# Editing a nanobody against ModE

The target is a domain of the bacterial DNA-binding protein ModE.

Target sequence: MSISARNQLNVEITEVRTGAVNSLISAKLAGGEVLKATVTVDSEKGLDLKVGKKAIFLFKASSVIVSKDDSIKLSATNQIKGTVSEIKDGAVNAEVIIDVNGSKISAIITRESVSSLALKVGDKVTAIIKATQIIVGVK

Starting nanobody, numbered sequentially along the chain: QLQLVESGGGLVQAGGSLRLSCTASGSVELMGWFRQGPGKEREFVASIFWSSGSTYYVDSVKGRFTISRDNAKNTLYLQMNSLKSEDTAVYYCAANTEGSYRSDFHWGKGTRVTVSS

Folding the sequences together gives this model.
């Protein structure tokens, strides 16, 4: 895919809840995890988003929050558990690759955050992604 | 409550084949196979979306394993060819139903596959 968003996850739509202005699109990754994206009703209708349709959920790695703390209840719809498979250090930031039952999620966070969370390969983490930050694509 | 009944595991020589089966007692949206080798965490192997028939595989089994389904029998299959010693594991059938919101699979009890050198 020739799109700059680092996260481009293949999903199948399992639920569409159409609201007045926005629609909530629920879809599953191959490993069974549910992701939710908020789109406009116009986009839902224009892209013919419906149960059973293959889609691509696109979001920037900088939009992914990494947490090791399960005690805080969060308003973010997507809280996906996974395992850190790689950490790619940069000067200011690091890219953390999270394995989610065969799918991979990329998060770009500061090196300070990597240190403060004591992140290392093998750690169990939660990837937190707001539904409004996911773009839904179809082929 | 959804129940999953696996069968087909056994002892096989490297290069051989086995076919695993898993029958579900109710409606499913996604079914798949996971495996847990000695001293390892359970890992994803393959899945199939029940309605569309779309299939997904981990790279290490691509080209050797084929996942399929029979909607009429509500049964999932895994054809495992060209087996290697690293495929030795307990294979678990897993299924999601509508309304499953996180990594909440219903799990079978597992079927053991042993690949001898």
């Amino acid at each position: 895919m020739s799109i700059s968003a680092r996260n481009q996850l293949n999903v199948e739509i399992t639920e569409v809840r159409t609201g007045a202005v926005n629609s909530l699109i629920s879809a599953k990754l191959a490993g069974g995890e549910v992701l939710k994206a908020t789109v406009t009703v116009d986009s839902e209708k224009g892209l013919d988003l419906k149960v059973g349709k293959k889609a691509i959920f696109l979001f920037k790695a900088s939009s992914v929050i990494v947490s090791k703390d399960d005690s805080i209840k969060l308003s973010a719809t997507n809280q996906i558990k996974g395992t850190v498979s790689e950490i790619k250090d940069g000067a200011v930031n690091a890219e953390v690759i999270i394995d989610v039952n065969g799918s991979k999620i990329s998060a770009i966070i500061t090196r300070e955050s990597v240190s403060s969370l004591a992140l290392k390969v093998g750690d169990k983490v939660t990837a937190i992604i707001k539904a409004t930050q996911i773009i839904v694509g179809v082929k | 409550q959804l129940q999953l009944v696996e069968s087909g595991g056994g002892l096989v020589q490297a290069g051989g084949s086995l076919r695993l089966s898993c029958t579900a007692s109710g409606s499913v949206e996604l079914m798949g196979w996971f495996r847990q080798g000695p001293g390892k965490e359970r890992e994803f192997v393959a899945s199939i979306f029940w309605s569309s028939g779309s299939t997904y595989y981990v790279d290490s089994v691509k080209g050797r394993f084929t996942i399929s389904r029979d909607n009429a029998k509500n049964t999932l299959y895994l054809q495992m060819n060209s087996l290697k010693s690293e495929d030795t594991a307990v294979y678990y059938c897993a299924a999601n139903t509508e309304g499953s919101y996180r990594s909440d699979f219903h799990w079978g009890k597992g079927t053991r596959v042993t690949v001898s050198s």

Every statement about binding here comes from a prediction, with structures and outcomes alike computed rather than measured.

## Phe49 to Glu, Phe105 to His

With Phe49 to Glu in the binder's CDR2 and Phe105 to His in CDR3, predicted binding is far weaker than at the start. Phe49 lies against target Glu12 and Lys28, and Phe105 covers target Gly31 and Gly32. The variant has no reliable placement on the target. A carboxylate beside Glu12 may be repelled, but either edit could be responsible.

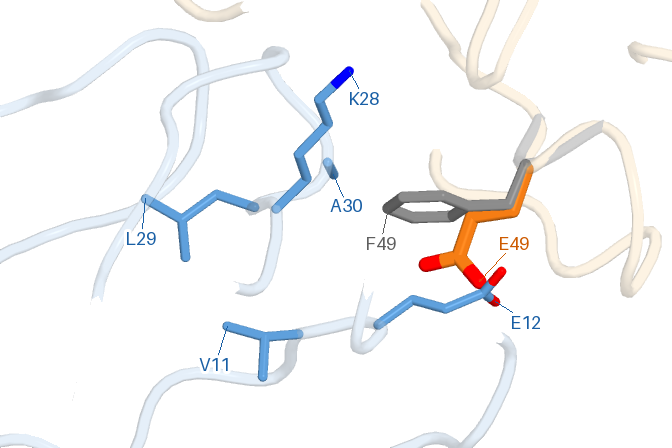
Phe49 to Glu overlaid on the earlier pose near target Glu12 and Lys28, with the old side chain gray, the new one orange and target residues blue. Throughout, dashed lines are the polar contacts of just the one model drawn; the text goes by what most predictions agree on, which may be fewer bonds.

## Tyr56 to Glu, Ser103 to Arg

Changing Tyr56 to Glu, at the end of CDR2, and Ser103 to Arg, in CDR3, brings a large predicted loss. Tyr56 rests on target Ala30 and Ser103 on target Glu33. Arginine might seem a natural partner for Glu33, but the docking becomes too uncertain to show any pairing. Glutamate is probably a poor replacement for a ring covering alanine.

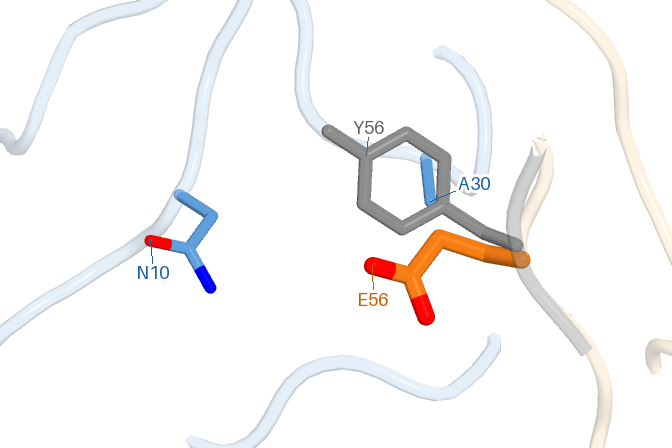
Tyr56 to Glu, beside target Asn10 and Ala30.

## Arg102 to Leu

Arg102 to Leu, alone in CDR3, makes the modelled interaction much weaker. Arg102 has no persistent target contact, yet the variant loses a well-defined binding mode. The contacts do not explain this result.

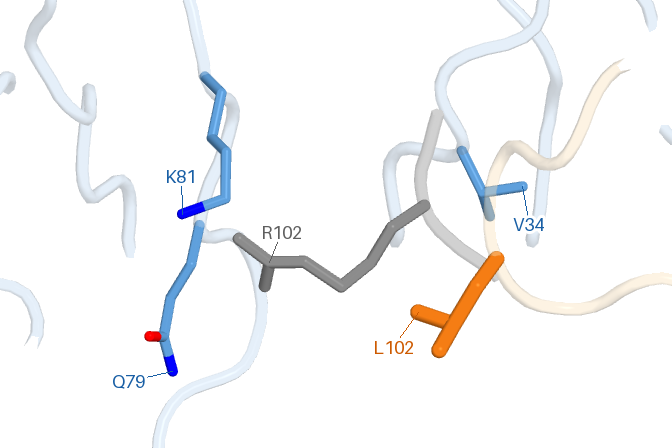
Arg102 to Leu, with target Val34, Gln79 and Lys81.

## Glu98 to Thr, Tyr101 to Met

After Glu98 to Thr and Tyr101 to Met, predicted affinity is much lower. Neither original residue steadily touches the target, and the variant cannot be placed with certainty. An effect on the shape of CDR3 is possible, though the contacts offer no explanation.

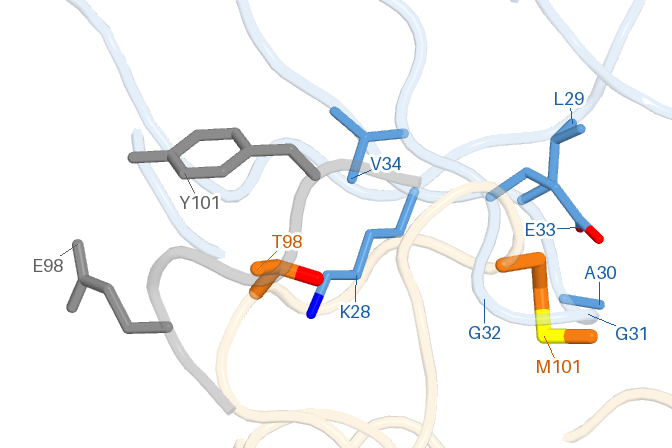
Tyr101 to Met and Glu98 to Thr on the earlier pose, along target Lys28 through Val34.

## Ser47 to Glu, Phe49 to Tyr, Ser103 to Arg

Combining Ser47 to Glu, Phe49 to Tyr and Ser103 to Arg gives a large predicted loss, so the start remains the running best. Ser47, at the beginning of CDR2, hydrogen bonds to the backbone of target Ala30, while Phe49 meets target Glu12 and Lys28, and Ser103 target Glu33. No dependable new contacts can be assigned. Glutamate is longer than serine and cannot normally donate a hydrogen bond, which makes it one suspect.

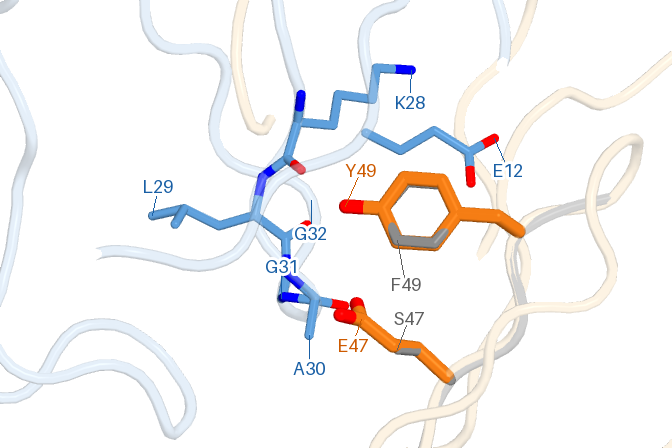
Phe49 to Tyr and Ser47 to Glu on the earlier pose, near target Glu12, Lys28 and Ala30.

## Phe105 to Lys

With Phe105 to Lys, the modelled interaction gets stronger, and this variant becomes the running best. The ring's packing over target Gly31 and Gly32 gives way to a hydrogen bond to the Gly31 backbone. Glycines leave a loop's main chain accessible, so a flexible donor may suit this spot better than an aromatic face.

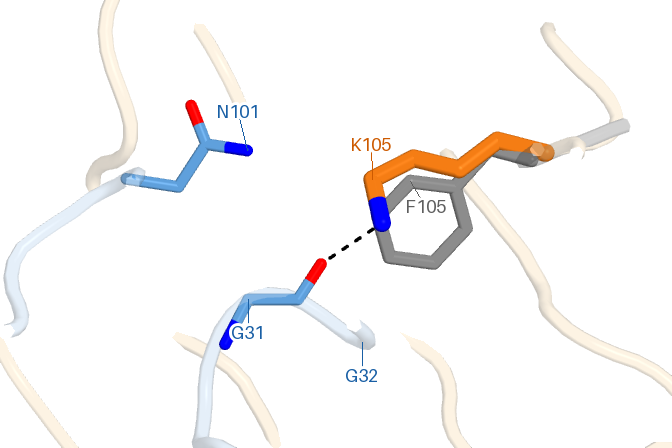
Phe105 to Lys, beside target Gly31, Gly32 and Asn101.

## Ser52 to Gln

Ser52 to Gln in CDR2 lowers predicted affinity relative to the new running best. Serine hydrogen bonds to target Glu12, whereas glutamine only leans against it. The longer side chain probably carries its polar group out of position.

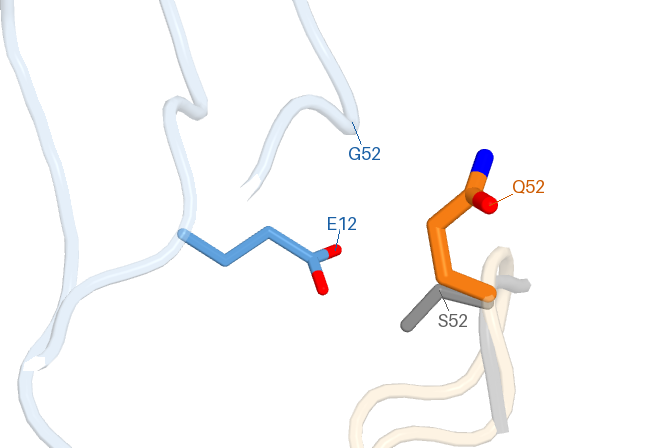
Ser52 to Gln, near target Glu12 and Gly52.

## Thr97 to Pro, Ser100 to Asp, Arg102 to Ser

Together, Thr97 to Pro, Ser100 to Asp and Arg102 to Ser give a predicted gain, and all are carried forward. Thr97 only grazed target Lys28, and Pro97 has no lasting contact. Positions 100 and 102, previously unengaged, now hydrogen bond to Lys28 through their backbones, and the binder's unedited Ser103 bonds to the backbone of target Val34. Main-chain involvement suggests that CDR3 settles differently against this strand, though no single edit can take the credit.

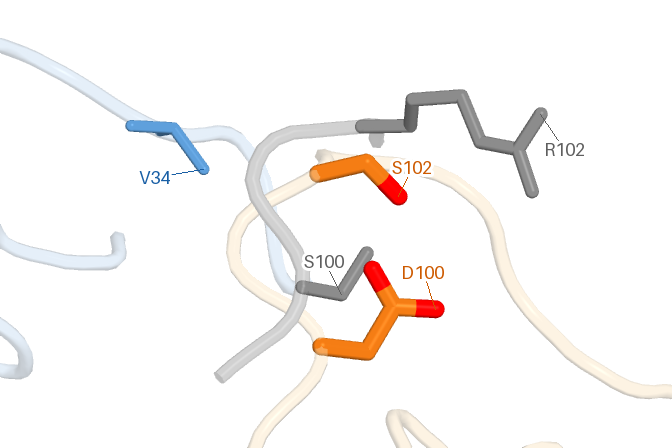
Arg102 to Ser and Ser100 to Asp, with target Val34.

## Ser47 to Asp, Phe49 to Pro, Tyr56 to Ala

The variant with Ser47 to Asp, Phe49 to Pro and Tyr56 to Ala has far weaker predicted binding. The edits remove the hydroxyl and ring that meet target Ala30, along with the ring on target Glu12 and Lys28, and no convincing complex emerges. Lost packing is a likely cause, and proline may also distort CDR2.

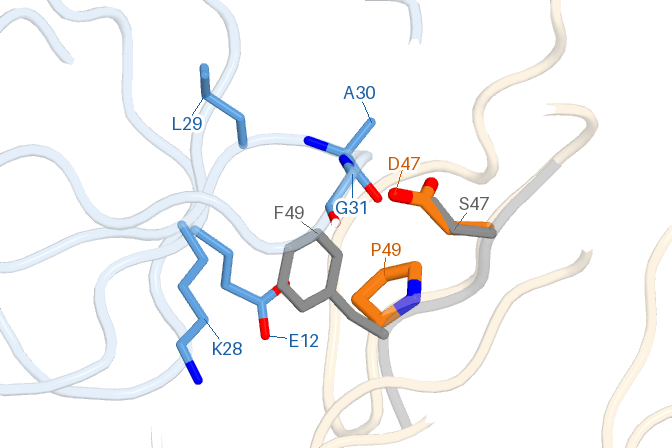
Phe49 to Pro and Ser47 to Asp on the earlier pose, near target Glu12, Lys28 and Ala30.

## Phe49 to Arg

Phe49 to Arg by itself causes a large predicted loss. The ring's contact with target Glu12 and Lys28 is gone, and the binder's position becomes uncertain. Arginine could in principle pair with Glu12, but it would also bring positive charge near Lys28. The site appears to favor a nonpolar face against the carbon stems of these charged residues.

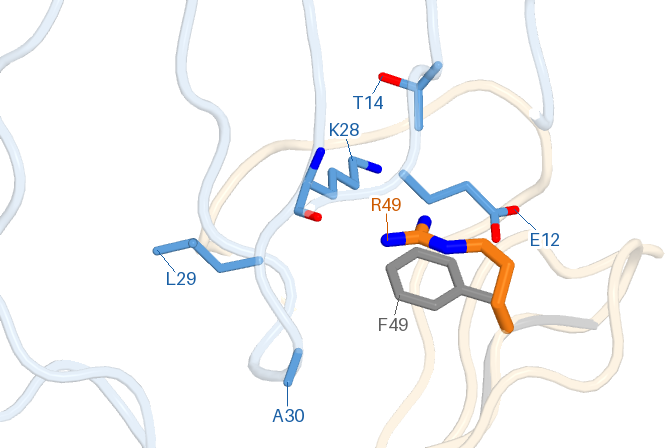
Phe49 to Arg on the earlier pose, among target Glu12, Thr14, Lys28 and Ala30.

## Glu29 to Thr, Asn96 to Glu, Ser103 to Val

With Glu29 to Thr in CDR1, plus Asn96 to Glu and Ser103 to Val in CDR3, the modelled interaction gets much weaker. Glu29 lay against target Thr14 and Lys28 and formed a salt bridge with the lysine, which Thr29 hardly reaches. Glu96 takes over that bridge, where Asn96 only brushed target Lys28 and Gly32. Val103 loses the bond to target Val34, and the binder's Asp100 loses its backbone bond to Lys28.

Elsewhere, binder Phe49 gains contact with target Ala30, and binder Ser54 bonds to target Lys54. These additions and the relocated bridge apparently cannot offset the losses.

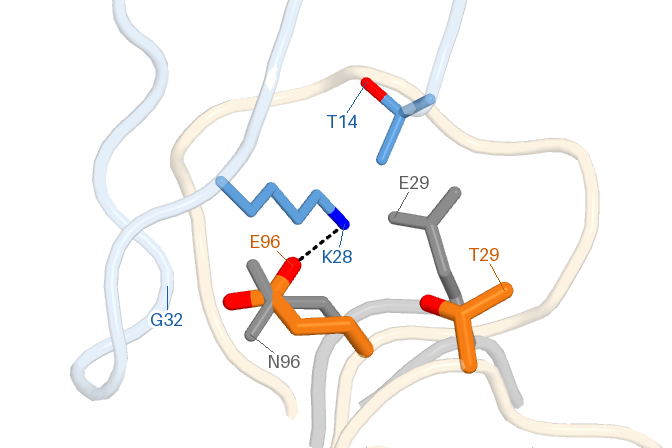
Glu29 to Thr and Asn96 to Glu, around target Thr14, Lys28 and Gly32.

## Ser47 to Asn, Asn96 to Ser

Pairing Ser47 to Asn with Asn96 to Ser leaves predicted affinity far lower. Ser47 bonds to the backbone of target Ala30, whereas Asn96 merely skims target Lys28 and Gly32. That points tentatively to a tight fit at position 47, but the variant's geometry is too uncertain to check.

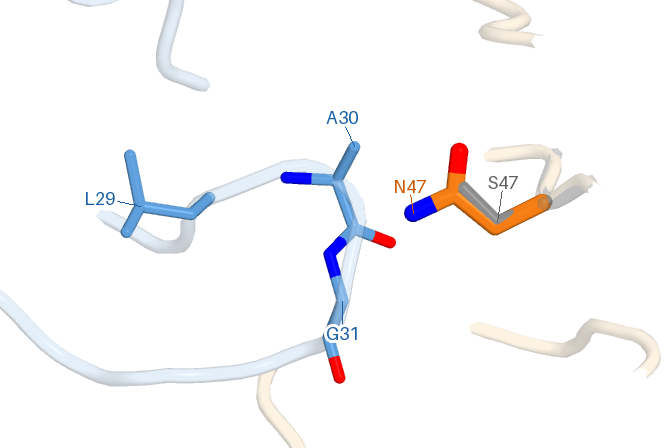
Ser47 to Asn on the earlier pose, beside target Leu29, Ala30 and Gly31.

## Glu29 to Thr, Phe49 to Asn

Glu29 to Thr with Phe49 to Asn weakens predicted binding sharply. Both original residues hold target Lys28, with Glu29 also reaching target Thr14 and Phe49 target Glu12. The variant finds no clear seat, perhaps because the smaller side chains cannot cover these strands.

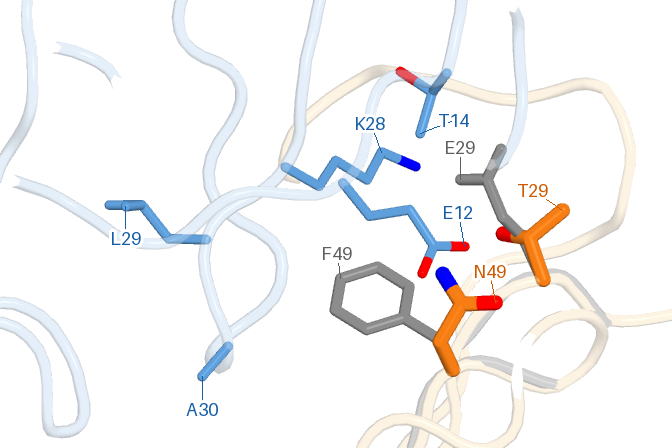
Phe49 to Asn and Glu29 to Thr on the earlier pose, near target Glu12, Thr14 and Lys28.

## Ser52 to Ala, Tyr56 to Asp

For Ser52 to Ala and Tyr56 to Asp, the result is a large predicted loss. Alanine cannot keep the hydrogen bond to target Glu12, aspartate offers no ring for target Ala30, and the complex is poorly defined. Both variants with an acid at 56 fare badly, although neither isolates that edit.

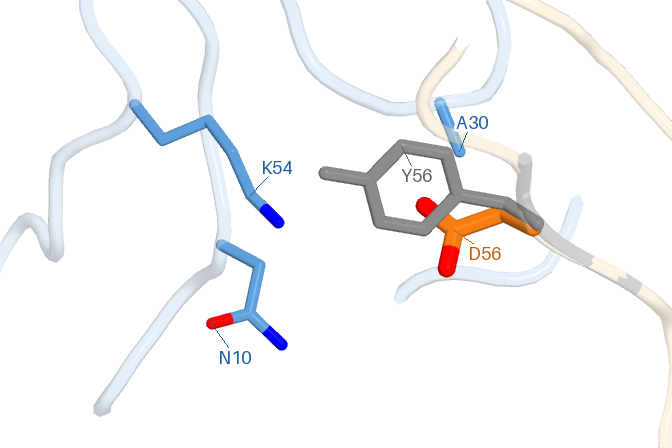
Tyr56 to Asp on the earlier pose, with target Asn10, Ala30 and Lys54.

## Asp100 to Ser, Tyr101 to Thr

Asp100 to Ser and Tyr101 to Thr leave predicted binding essentially unchanged, and the running best stays as it is. Ser100 keeps the backbone bond to target Lys28, suggesting that aspartate's charge is dispensable. Tyr101 now rests on target Glu15, while Thr101 only grazes Glu15 and target Val34, so the ring seems to add little here.

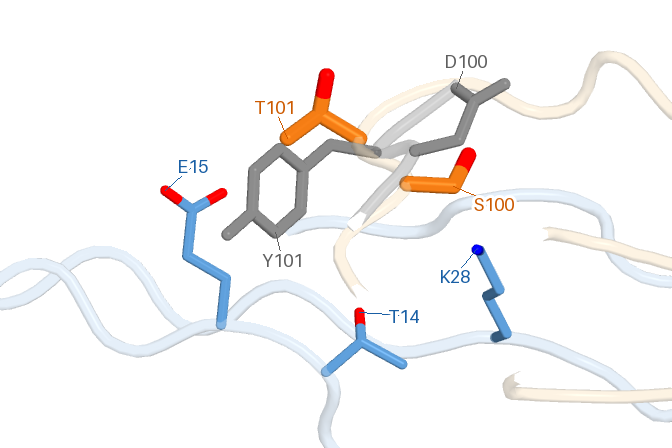
Tyr101 to Thr and Asp100 to Ser, near target Thr14, Glu15 and Lys28.

## Ser47 to Trp, Phe49 to Asn, Ser52 to Tyr

With Ser47 to Trp, Phe49 to Asn and Ser52 to Tyr, predicted affinity falls steeply. Bulky rings replace the serines bonded to target Ala30 and Glu12, while the ring on target Glu12 and Lys28 disappears. No trustworthy arrangement results, plausibly through both crowding and lost packing.

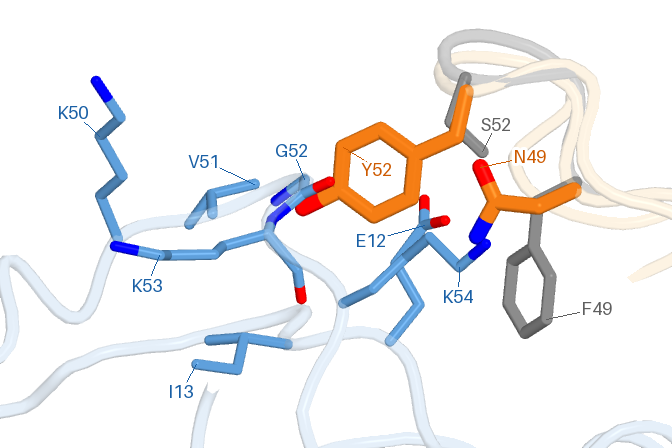
Phe49 to Asn and Ser52 to Tyr on the earlier pose, near target Glu12, Gly52 and Lys54.

## Glu29 to Phe, Tyr101 to Ser

Glu29 to Phe with Tyr101 to Ser makes the modelled interaction much stronger, and both edits are kept. Phe29 gives up the salt bridge to target Lys28 but spreads across target Glu12, Thr14 and Lys28. Ser101 stays against target Glu15 and adds a hydrogen bond to it. Among unedited binder residues, Phe49 gains target Ala30, Ser54 bonds to target Lys54, and Asn96 settles against Lys28.

Broad packing may be worth more here than an exposed ion pair, but the Ser101 bond could contribute too, and the edits are not tested separately.

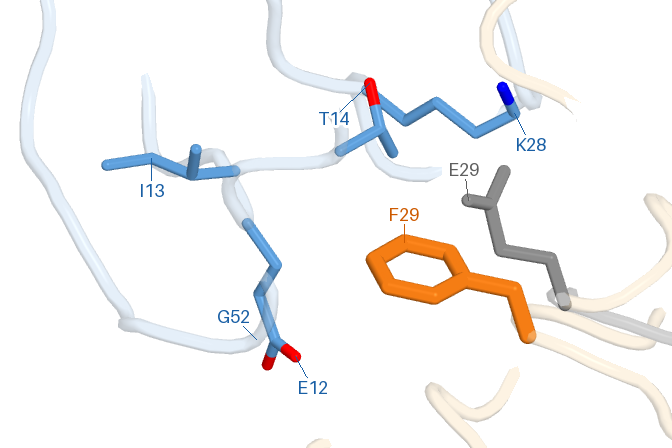
Glu29 to Phe, over target Glu12, Thr14 and Lys28.

## The final design and what the target wants

This last variant is the overall best, with far stronger predicted binding than the start. It carries Glu29 to Phe, Thr97 to Pro, Ser100 to Asp, Tyr101 to Ser, Arg102 to Ser and Phe105 to Lys, and its interface is predicted with confidence.

Final sequence: QLQLVESGGGLVQAGGSLRLSCTASGSVFLMGWFRQGPGKEREFVASIFWSSGSTYYVDSVKGRFTISRDNAKNTLYLQMNSLKSEDTAVYYCAANPEGDSSSDKHWGKGTRVTVSS

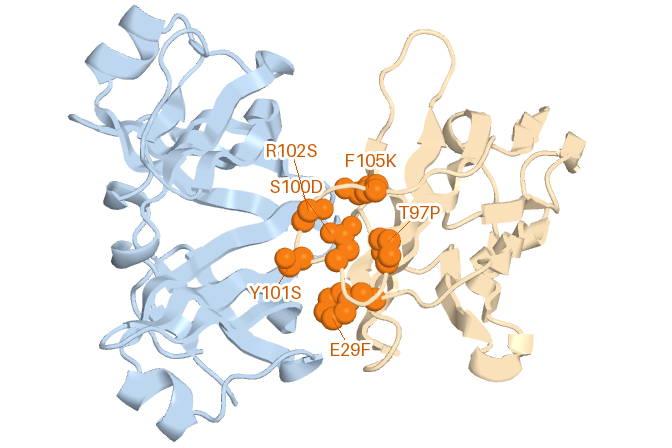
The whole final complex, with the target pale blue, the binder pale orange and side chains that differ from the start as orange spheres.

The predictions favor phenylalanines at binder positions 29 and 49, covering the target strands around Glu12, Thr14 and Lys28 despite the charges there. Around them they favor small hydroxyl side chains: Ser47 for the backbone of target Ala30, Ser52 for target Glu12 and Ser101 for target Glu15. Binder Tyr56 adds a ring over target Asn10 and Ala30.

In CDR3, the favored loop offers its backbone at 100 and 102 to target Lys28, keeps Ser103 beside target Glu33, and reaches the backbone of target Gly31 with Lys105. Other contacts are never tested by an edit: binder Phe34 and Phe44 on target Asn101, binder Glu41 paired with target Lys124, and binder Ser54 bonded to target Lys54.

The predictions argue directly against arginine at 49, glutamine at 52 and, in the starting loop, leucine at 102. From combined edits only, they also discourage other replacements at 49, larger or acidic residues at 47, acids at 56, threonine at 29, and arginine or valine at 103.